Client: A tyrosine stands beside a phenylalanine in a short helix at this site on my target, a bacterial six-bladed beta-propeller.

The target sequence: MGQVFVADFYNHRIQVFTDEGDFLVEFGSQGSAPGEFERPTDMTVDSKGNIYVVDFGNNRIQKFAPFTSQTKNE

My starting minibinder, 83 residues long: SLSIYIIGLNPEGSELRENADDPKDAQKILRAAIRAQERSIEDQKRRGEEPSPDALKFLEELEKELERVKKEKGPVNINIRVQ

Predicted complex (target, then binder):
Amino acid sequence: MGQVFVADFYNHRIQVFTDEGDFLVEFGSQGSAPGEFERPTDMTVDSKGNIYVVDFGNNRIQKFAPFTSQTKNE
Amino acid sequence: SLSIYIIGLNPEGSELRENADDPKDAQKILRAAIRAQERSIEDQKRRGEEPSPDALKFLEELEKELERVKKEKGPVNINIRVQ
């Protein structure tokens, strides 16, 4: 079962879908606080399922826990 | 078996590159990309922002590619890039 992650630059968020095209969840909003983004451009997932988002407008990368054990990211 | 697909929707060049042995897998990814781009554009309009011509072109290219892939019987390559 696969997941599709979308860095949604203009809406300052990440969208997540199933590999069937069904929307699962979105996270992020415009800002510079933890969990907020400014024009995110890219992302990657490590072997443990941790999510890294390139928060381009804030000149940083933010790390998030895997969705199955999601905690507030800081 | 966890598969992760990543799509960027940005002004410097929206891109989707994917290879699939089964065209139905490519269709699933394309449908997700289309839904994501539609949501992105709709939310921009809801805020009074005009979506860029490149964002609209990317959506059009995704839809064309989905229709192409629906007709394929073997492995497919997806390579969409909009400046």

Consultant: That tyrosine is target Y10. The binder's first strand pairs with target residues Q3 to A7, while its first helix crosses target F17 and reaches Y10. Every structure and outcome here is computed by a prediction model, with nothing measured in a lab. Each design is compared with the parent, the best so far, and residues are the binder's unless marked as the target's.

Client: S40, in the first helix, hydrogen-bonds to target D8 and N11. What's the binding verdict on S40T?

Consultant: Unfavorable: weaker predicted binding. The binder shifts, T40 meets target F56, and two backbone hydrogen bonds between the chains disappear. The extra methyl probably crowds the serine's niche.

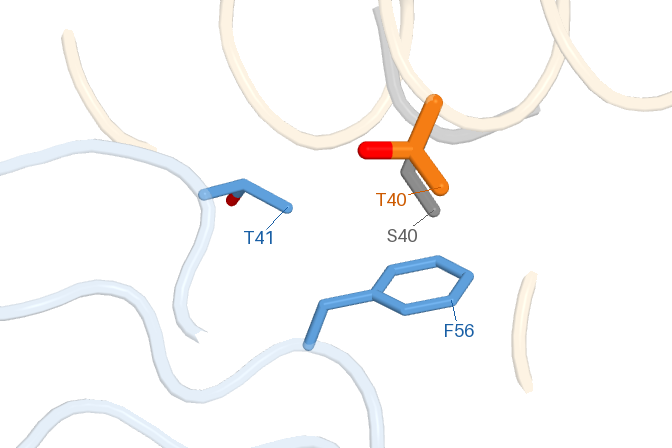
S40T near target T41 and F56, with the binders superimposed, the old side chain gray, the new one orange and target residues blue. Throughout, dashed lines are the polar contacts of just the one model drawn; a bond that most other predictions lack is treated as absent in the text.

Client: S3 makes a backbone hydrogen bond to target Q3. Would S3R bind any differently from the parent?

Consultant: No, essentially no differently in the prediction. Arginine keeps that bond, which presumably depends little on the side chain.

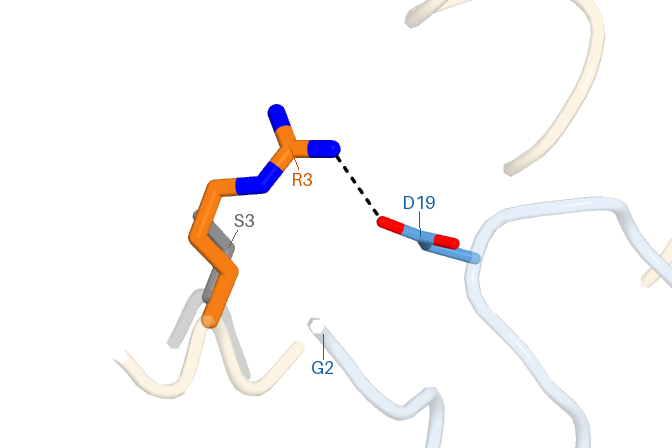
S3R with target G2 and D19.

Client: L9 rests on target V6 and pairs with the backbone of target A7 and F9, while K28 touches target D19 and E20. Rate L9E+K28R as positive, negative or null for affinity.

Consultant: Strongly negative, most likely. No reliable complex emerges. K28R preserves the charge, so I suspect the glutamate, but this design cannot separate them.

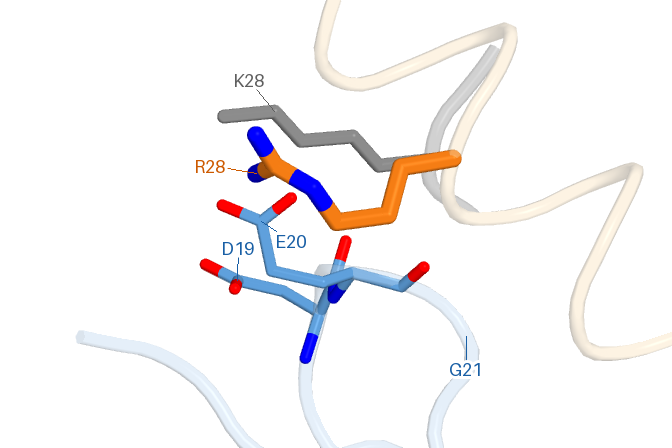
K28R laid onto the parent's pose, with target D19, E20 and G21.

Client: E18, in the second strand, has no lasting contact with the target. Is E18F an upgrade?

Consultant: Yes, a predicted upgrade, and it becomes the parent. F18 also stays clear of the target. I29 gains contact with target D19 and R39 loses target F17, which hardly explains the improvement.

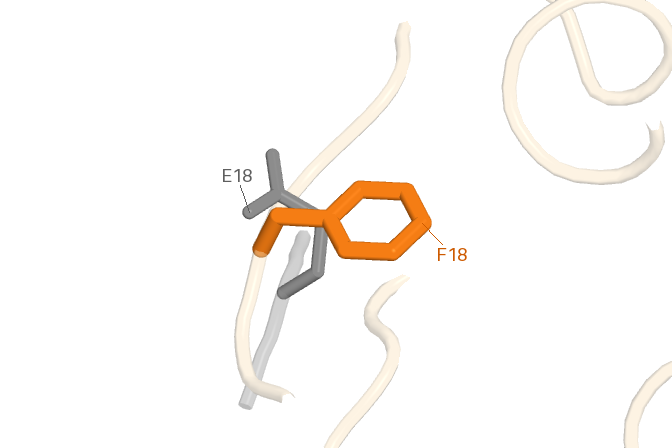
E18F, with no target residue close enough to draw.

Client: I4, in the pairing strand, lies against target F5 and V45. Is I4T expected to keep, gain or lose binding?

Consultant: Likely to gain it, so I4T is carried forward. Threonine retains both contacts, while L2 now touches target M1 and I6 reaches target F5. A smaller side chain that is still beta-branched may let the strand settle closer.

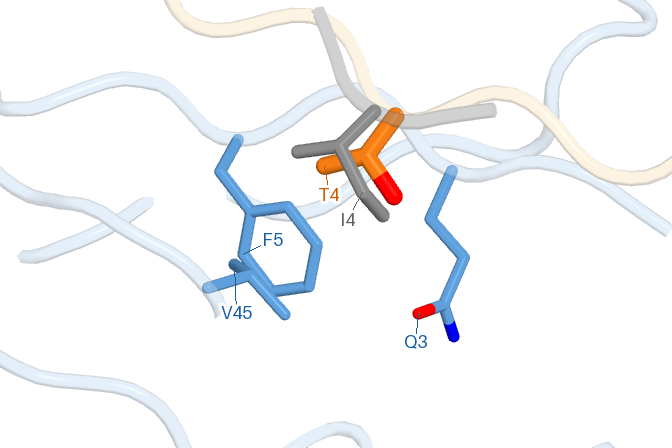
I4T with target Q3, F5 and V45.

Client: L9 sits on target V6, and S40 bonds to target D8 and N11. What's the verdict on L9Q+S40T?

Consultant: Unfavorable: much weaker predicted binding, with no dependable placement of the binder. S40T already hurt by itself, so this says little about glutamine.

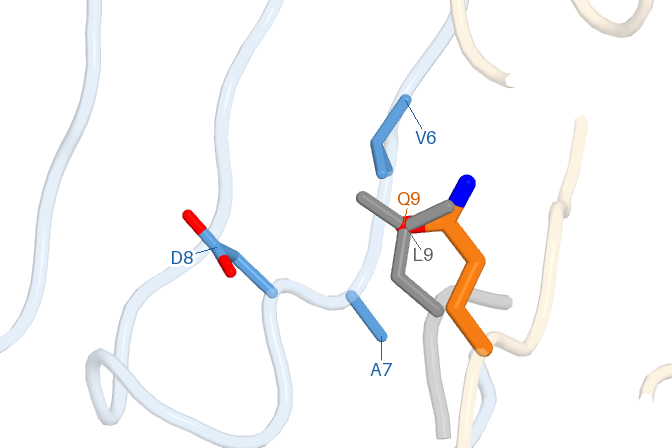
L9Q with target V6, A7 and D8.

Client: F58, in the second helix, makes no consistent target contact. Would F58L change binding?

Consultant: Yes, it is predicted to bind more weakly. L58 also stays off the target, and I6 trades target F5 for target T44. The phenylalanine may support the binder's fold, though the contacts leave the cause open.

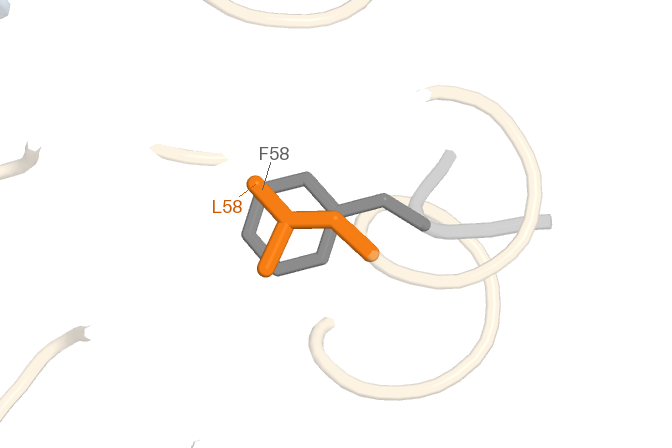
F58L, with no target residue near enough to show.

Client: A32 nestles against target V4, F17 and G21, and R47 hydrogen-bonds to target N11 and the backbone of target Y10. How does A32N+R47L rate?

Consultant: Most likely very negative. The model finds no convincing arrangement. Asparagine could crowd a snug spot, and leucine cannot make arginine's side-chain bonds; either might be responsible.

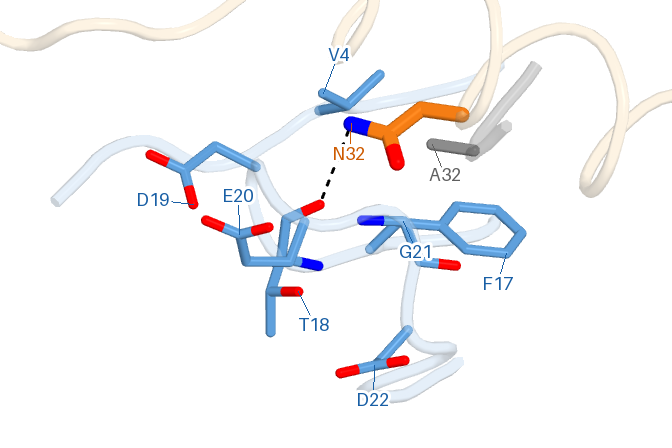
A32N with target V4, F17, G21 and neighboring residues.

Client: The current parent still has S40 bonded to target D8 and N11. Is S40T an upgrade in this background?

Consultant: No, a large predicted downgrade, leaving no trustworthy pose. E18F and I4T apparently make no room for the branched side chain.

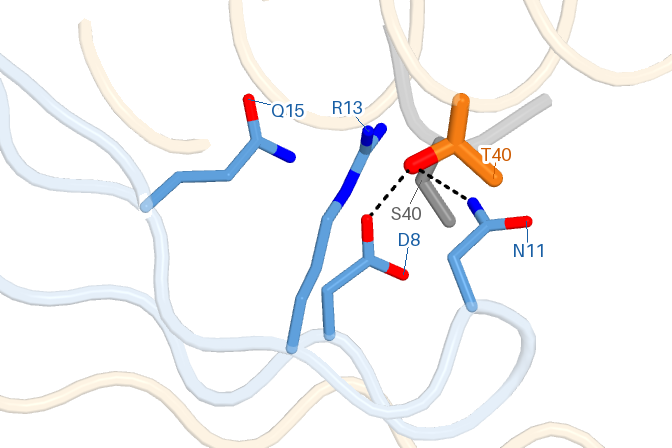
S40T with target D8, N11, R13 and Q15.

Client: R39 forms a salt bridge with target E26, hydrogen-bonds to target Q15 and touches target F23, though it sits near the positive target R13. Should R39V keep, gain or lose binding?

Consultant: It is likely to lose a great deal. The binder no longer docks convincingly. Valine lacks arginine's reach and charge, which probably matter more than any repulsion from target R13.

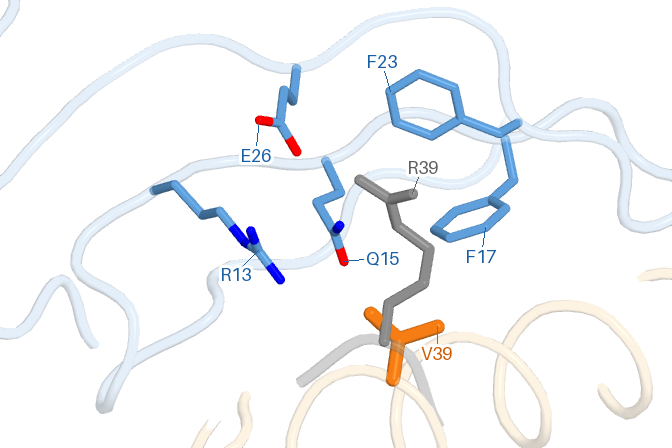
R39V with target R13, Q15, F17, F23 and E26.

Client: I7 covers target V4 and V6 and pairs with the backbone of target F5 and A7. What's the verdict on I7K?

Consultant: Unfavorable: far weaker computed binding. K7 forms a salt bridge with target D42, but the old contacts vanish, along with S3's bond to target Q3. Lysine seems to abandon the hydrophobic patch at the expense of strand pairing.

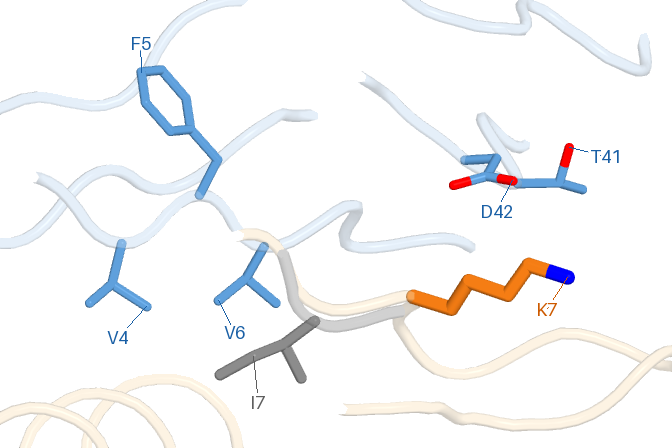
I7K with target V4, F5, V6, T41 and D42.

Client: S3 holds target Q3 through its backbone. Would S3P bind differently?

Consultant: No, the prediction is about the same. P3 touches target G2 and keeps the bond. Proline has no amide hydrogen, so its carbonyl presumably does the bonding.

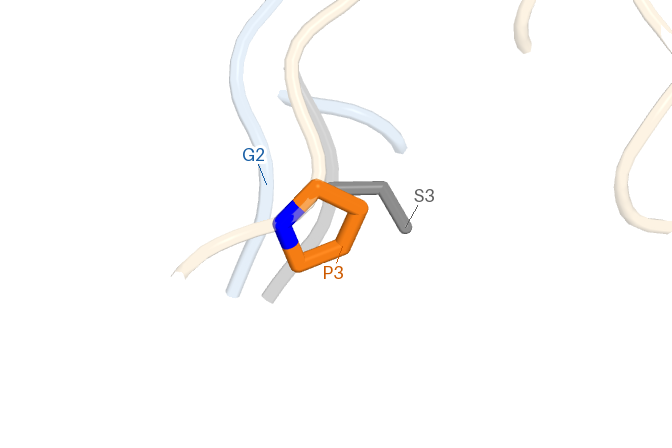
S3P with target G2.

Client: Y5 lies on target V4 and pairs with target Q3 and F5, while S40 bonds to target D8 and N11. Rate Y5E+S40T.

Consultant: Sharply negative, most likely. The binder adopts another pose, with E5 salt-bridged to target K63 and T40 just grazing target F56. Losing the aromatic ring may contribute, but S40T alone could account for the drop.

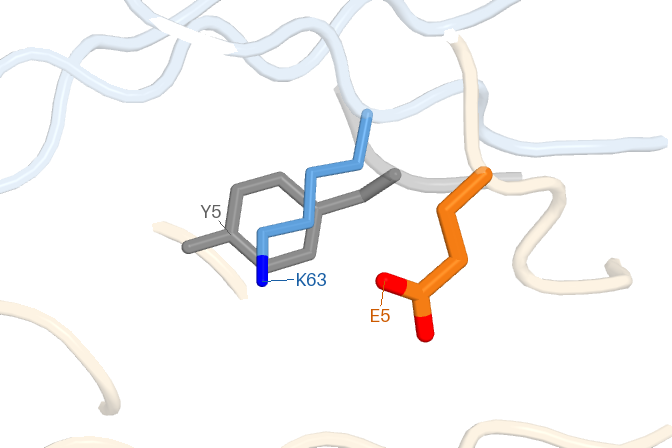
Y5E with target K63, the old binder laid onto the variant's pose.

Client: L9 contacts target V6 and pairs with target A7 and F9. Is L9E alone an upgrade?

Consultant: No, a steep downgrade in the model. E9 touches target Y10 instead, and both its own backbone bonds and those of Y5 are lost. A negative charge may be unwelcome between the hydrophobic target V6 and the acidic target D8.

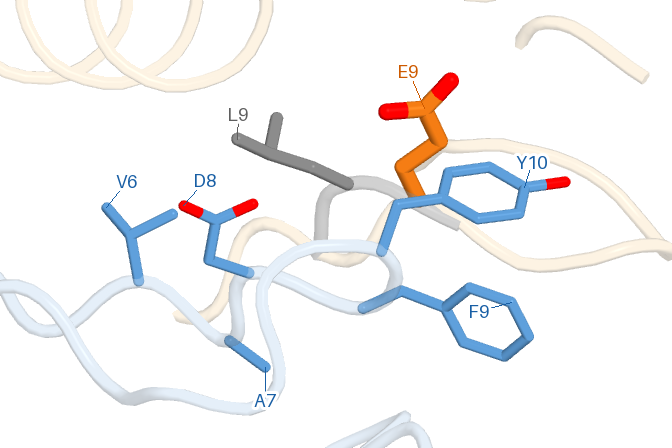
L9E with target V6, A7, D8, F9 and Y10.

Client: Q44 leans on target Y10, while E49, in a loop, has no regular partner on the target. Is Q44V+E49R expected to keep, gain or lose binding?

Consultant: Likely to lose much of it. Neither new residue holds on to the target. Valine may be too short for target Y10 and is a poor helix former, but I cannot exclude the charge reversal as the cause.

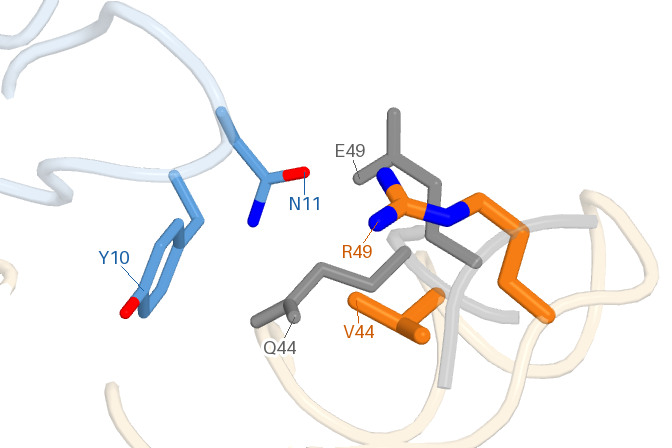
Q44V+E49R with target Y10 and N11.

Client: I6 fits against target F5 and M43. What's the verdict on I6A?

Consultant: Unfavorable: weaker modelled binding. Alanine keeps target M43 but loses target F5, probably leaving this hydrophobic spot underfilled.

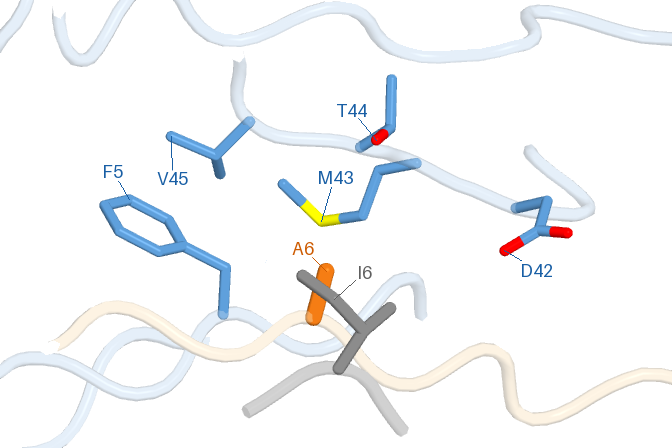
I6A with target F5, D42, M43, T44 and V45.

Client: Would replacing S40, with its bonds to target D8 and N11, make a difference if the substitution is S40N?

Consultant: Yes, it is expected to bind far more weakly. N40 bonds to target D8, R13 and Q15 but loses target N11, and Y5's backbone bond to target Q3 breaks. As with threonine, polarity seems unable to compensate for added size.

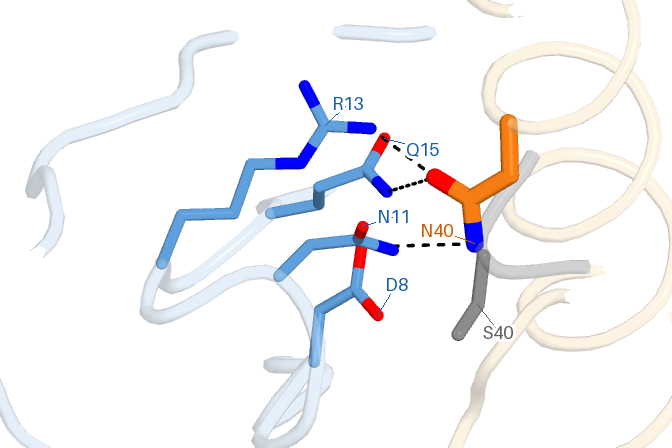
S40N with target D8, N11, R13 and Q15.

Client: I6 touches target F5 and M43, and S40 links target D8 and N11. How do you rate I6F+S40F?

Consultant: Heavily negative, most likely, with no credible complex. A ring at position 40 probably overfills the niche, so F6 cannot be judged separately.

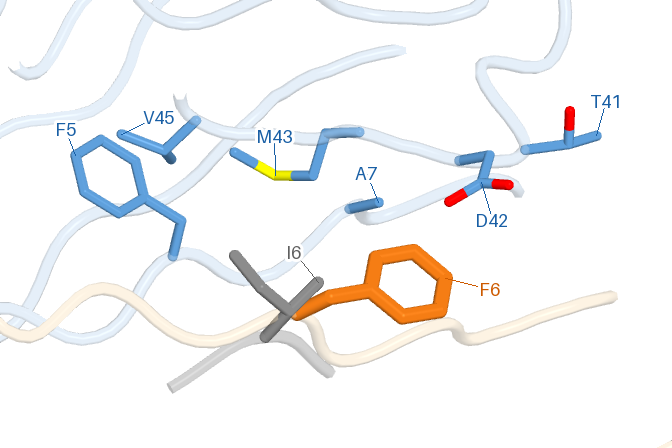
I6F with target F5, M43, V45 and neighboring residues.

Client: G8 only brushes target A7, while L9 rests on target V6 and pairs with target A7 and F9. Is G8K+L9Q an upgrade?

Consultant: Yes, a predicted upgrade, and both are kept. K8 forms a salt bridge with target D42, neutral Q9 preserves leucine's contacts, and S52 and D54 now reach target Y10. Side chains alternate along a strand, so position 8 can plausibly reach target D42 without the disruption seen with I7K. Neither substitution is tested alone, so the credit goes to the pair.

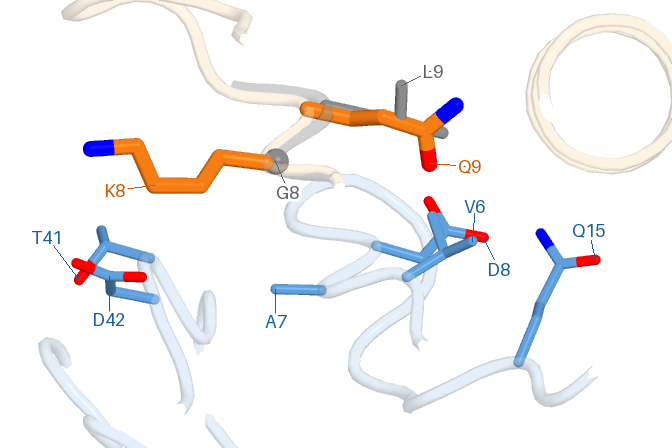
G8K+L9Q with target V6, A7, D8, Q15, T41 and D42.

Client: Which design is best overall?

Consultant: That one, carrying I4T+G8K+L9Q+E18F. It is predicted to bind far better than the start, with a confidently modelled interface.

Its sequence: SLSTYIIKQNPEGSELRFNADDPKDAQKILRAAIRAQERSIEDQKRRGEEPSPDALKFLEELEKELERVKKEKGPVNINIRVQ

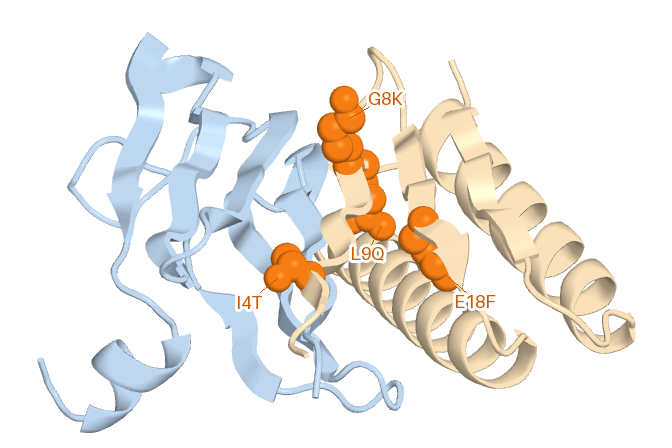
The final complex, with the target pale blue, the binder pale orange and the side chains that differ from the start as orange spheres.

Client: What does this target want from a binder?

Consultant: The predictions favor an intact strand paired from target Q3 to F9. That strand does best with threonine at position 4, hydrophobic bulk at 6 and 7, and lysine at 8 facing target D42 together with glutamine at 9. Position 3 is permissive.

In the helix, they favor arginine at 39 for target Q15 and E26, and a small serine at 40 for target D8 and N11. A32 and A36 sit close against target F17, while Q44 and R47 engage target Y10, though none of these four is tested alone. Away from the interface, phenylalanine is preferred at 18 and 58 for unclear reasons.

The predictions argue against enlarging S40, trimming I6 or R39, placing lysine at 7 or glutamate at 9, and trading strand pairing for a new salt bridge.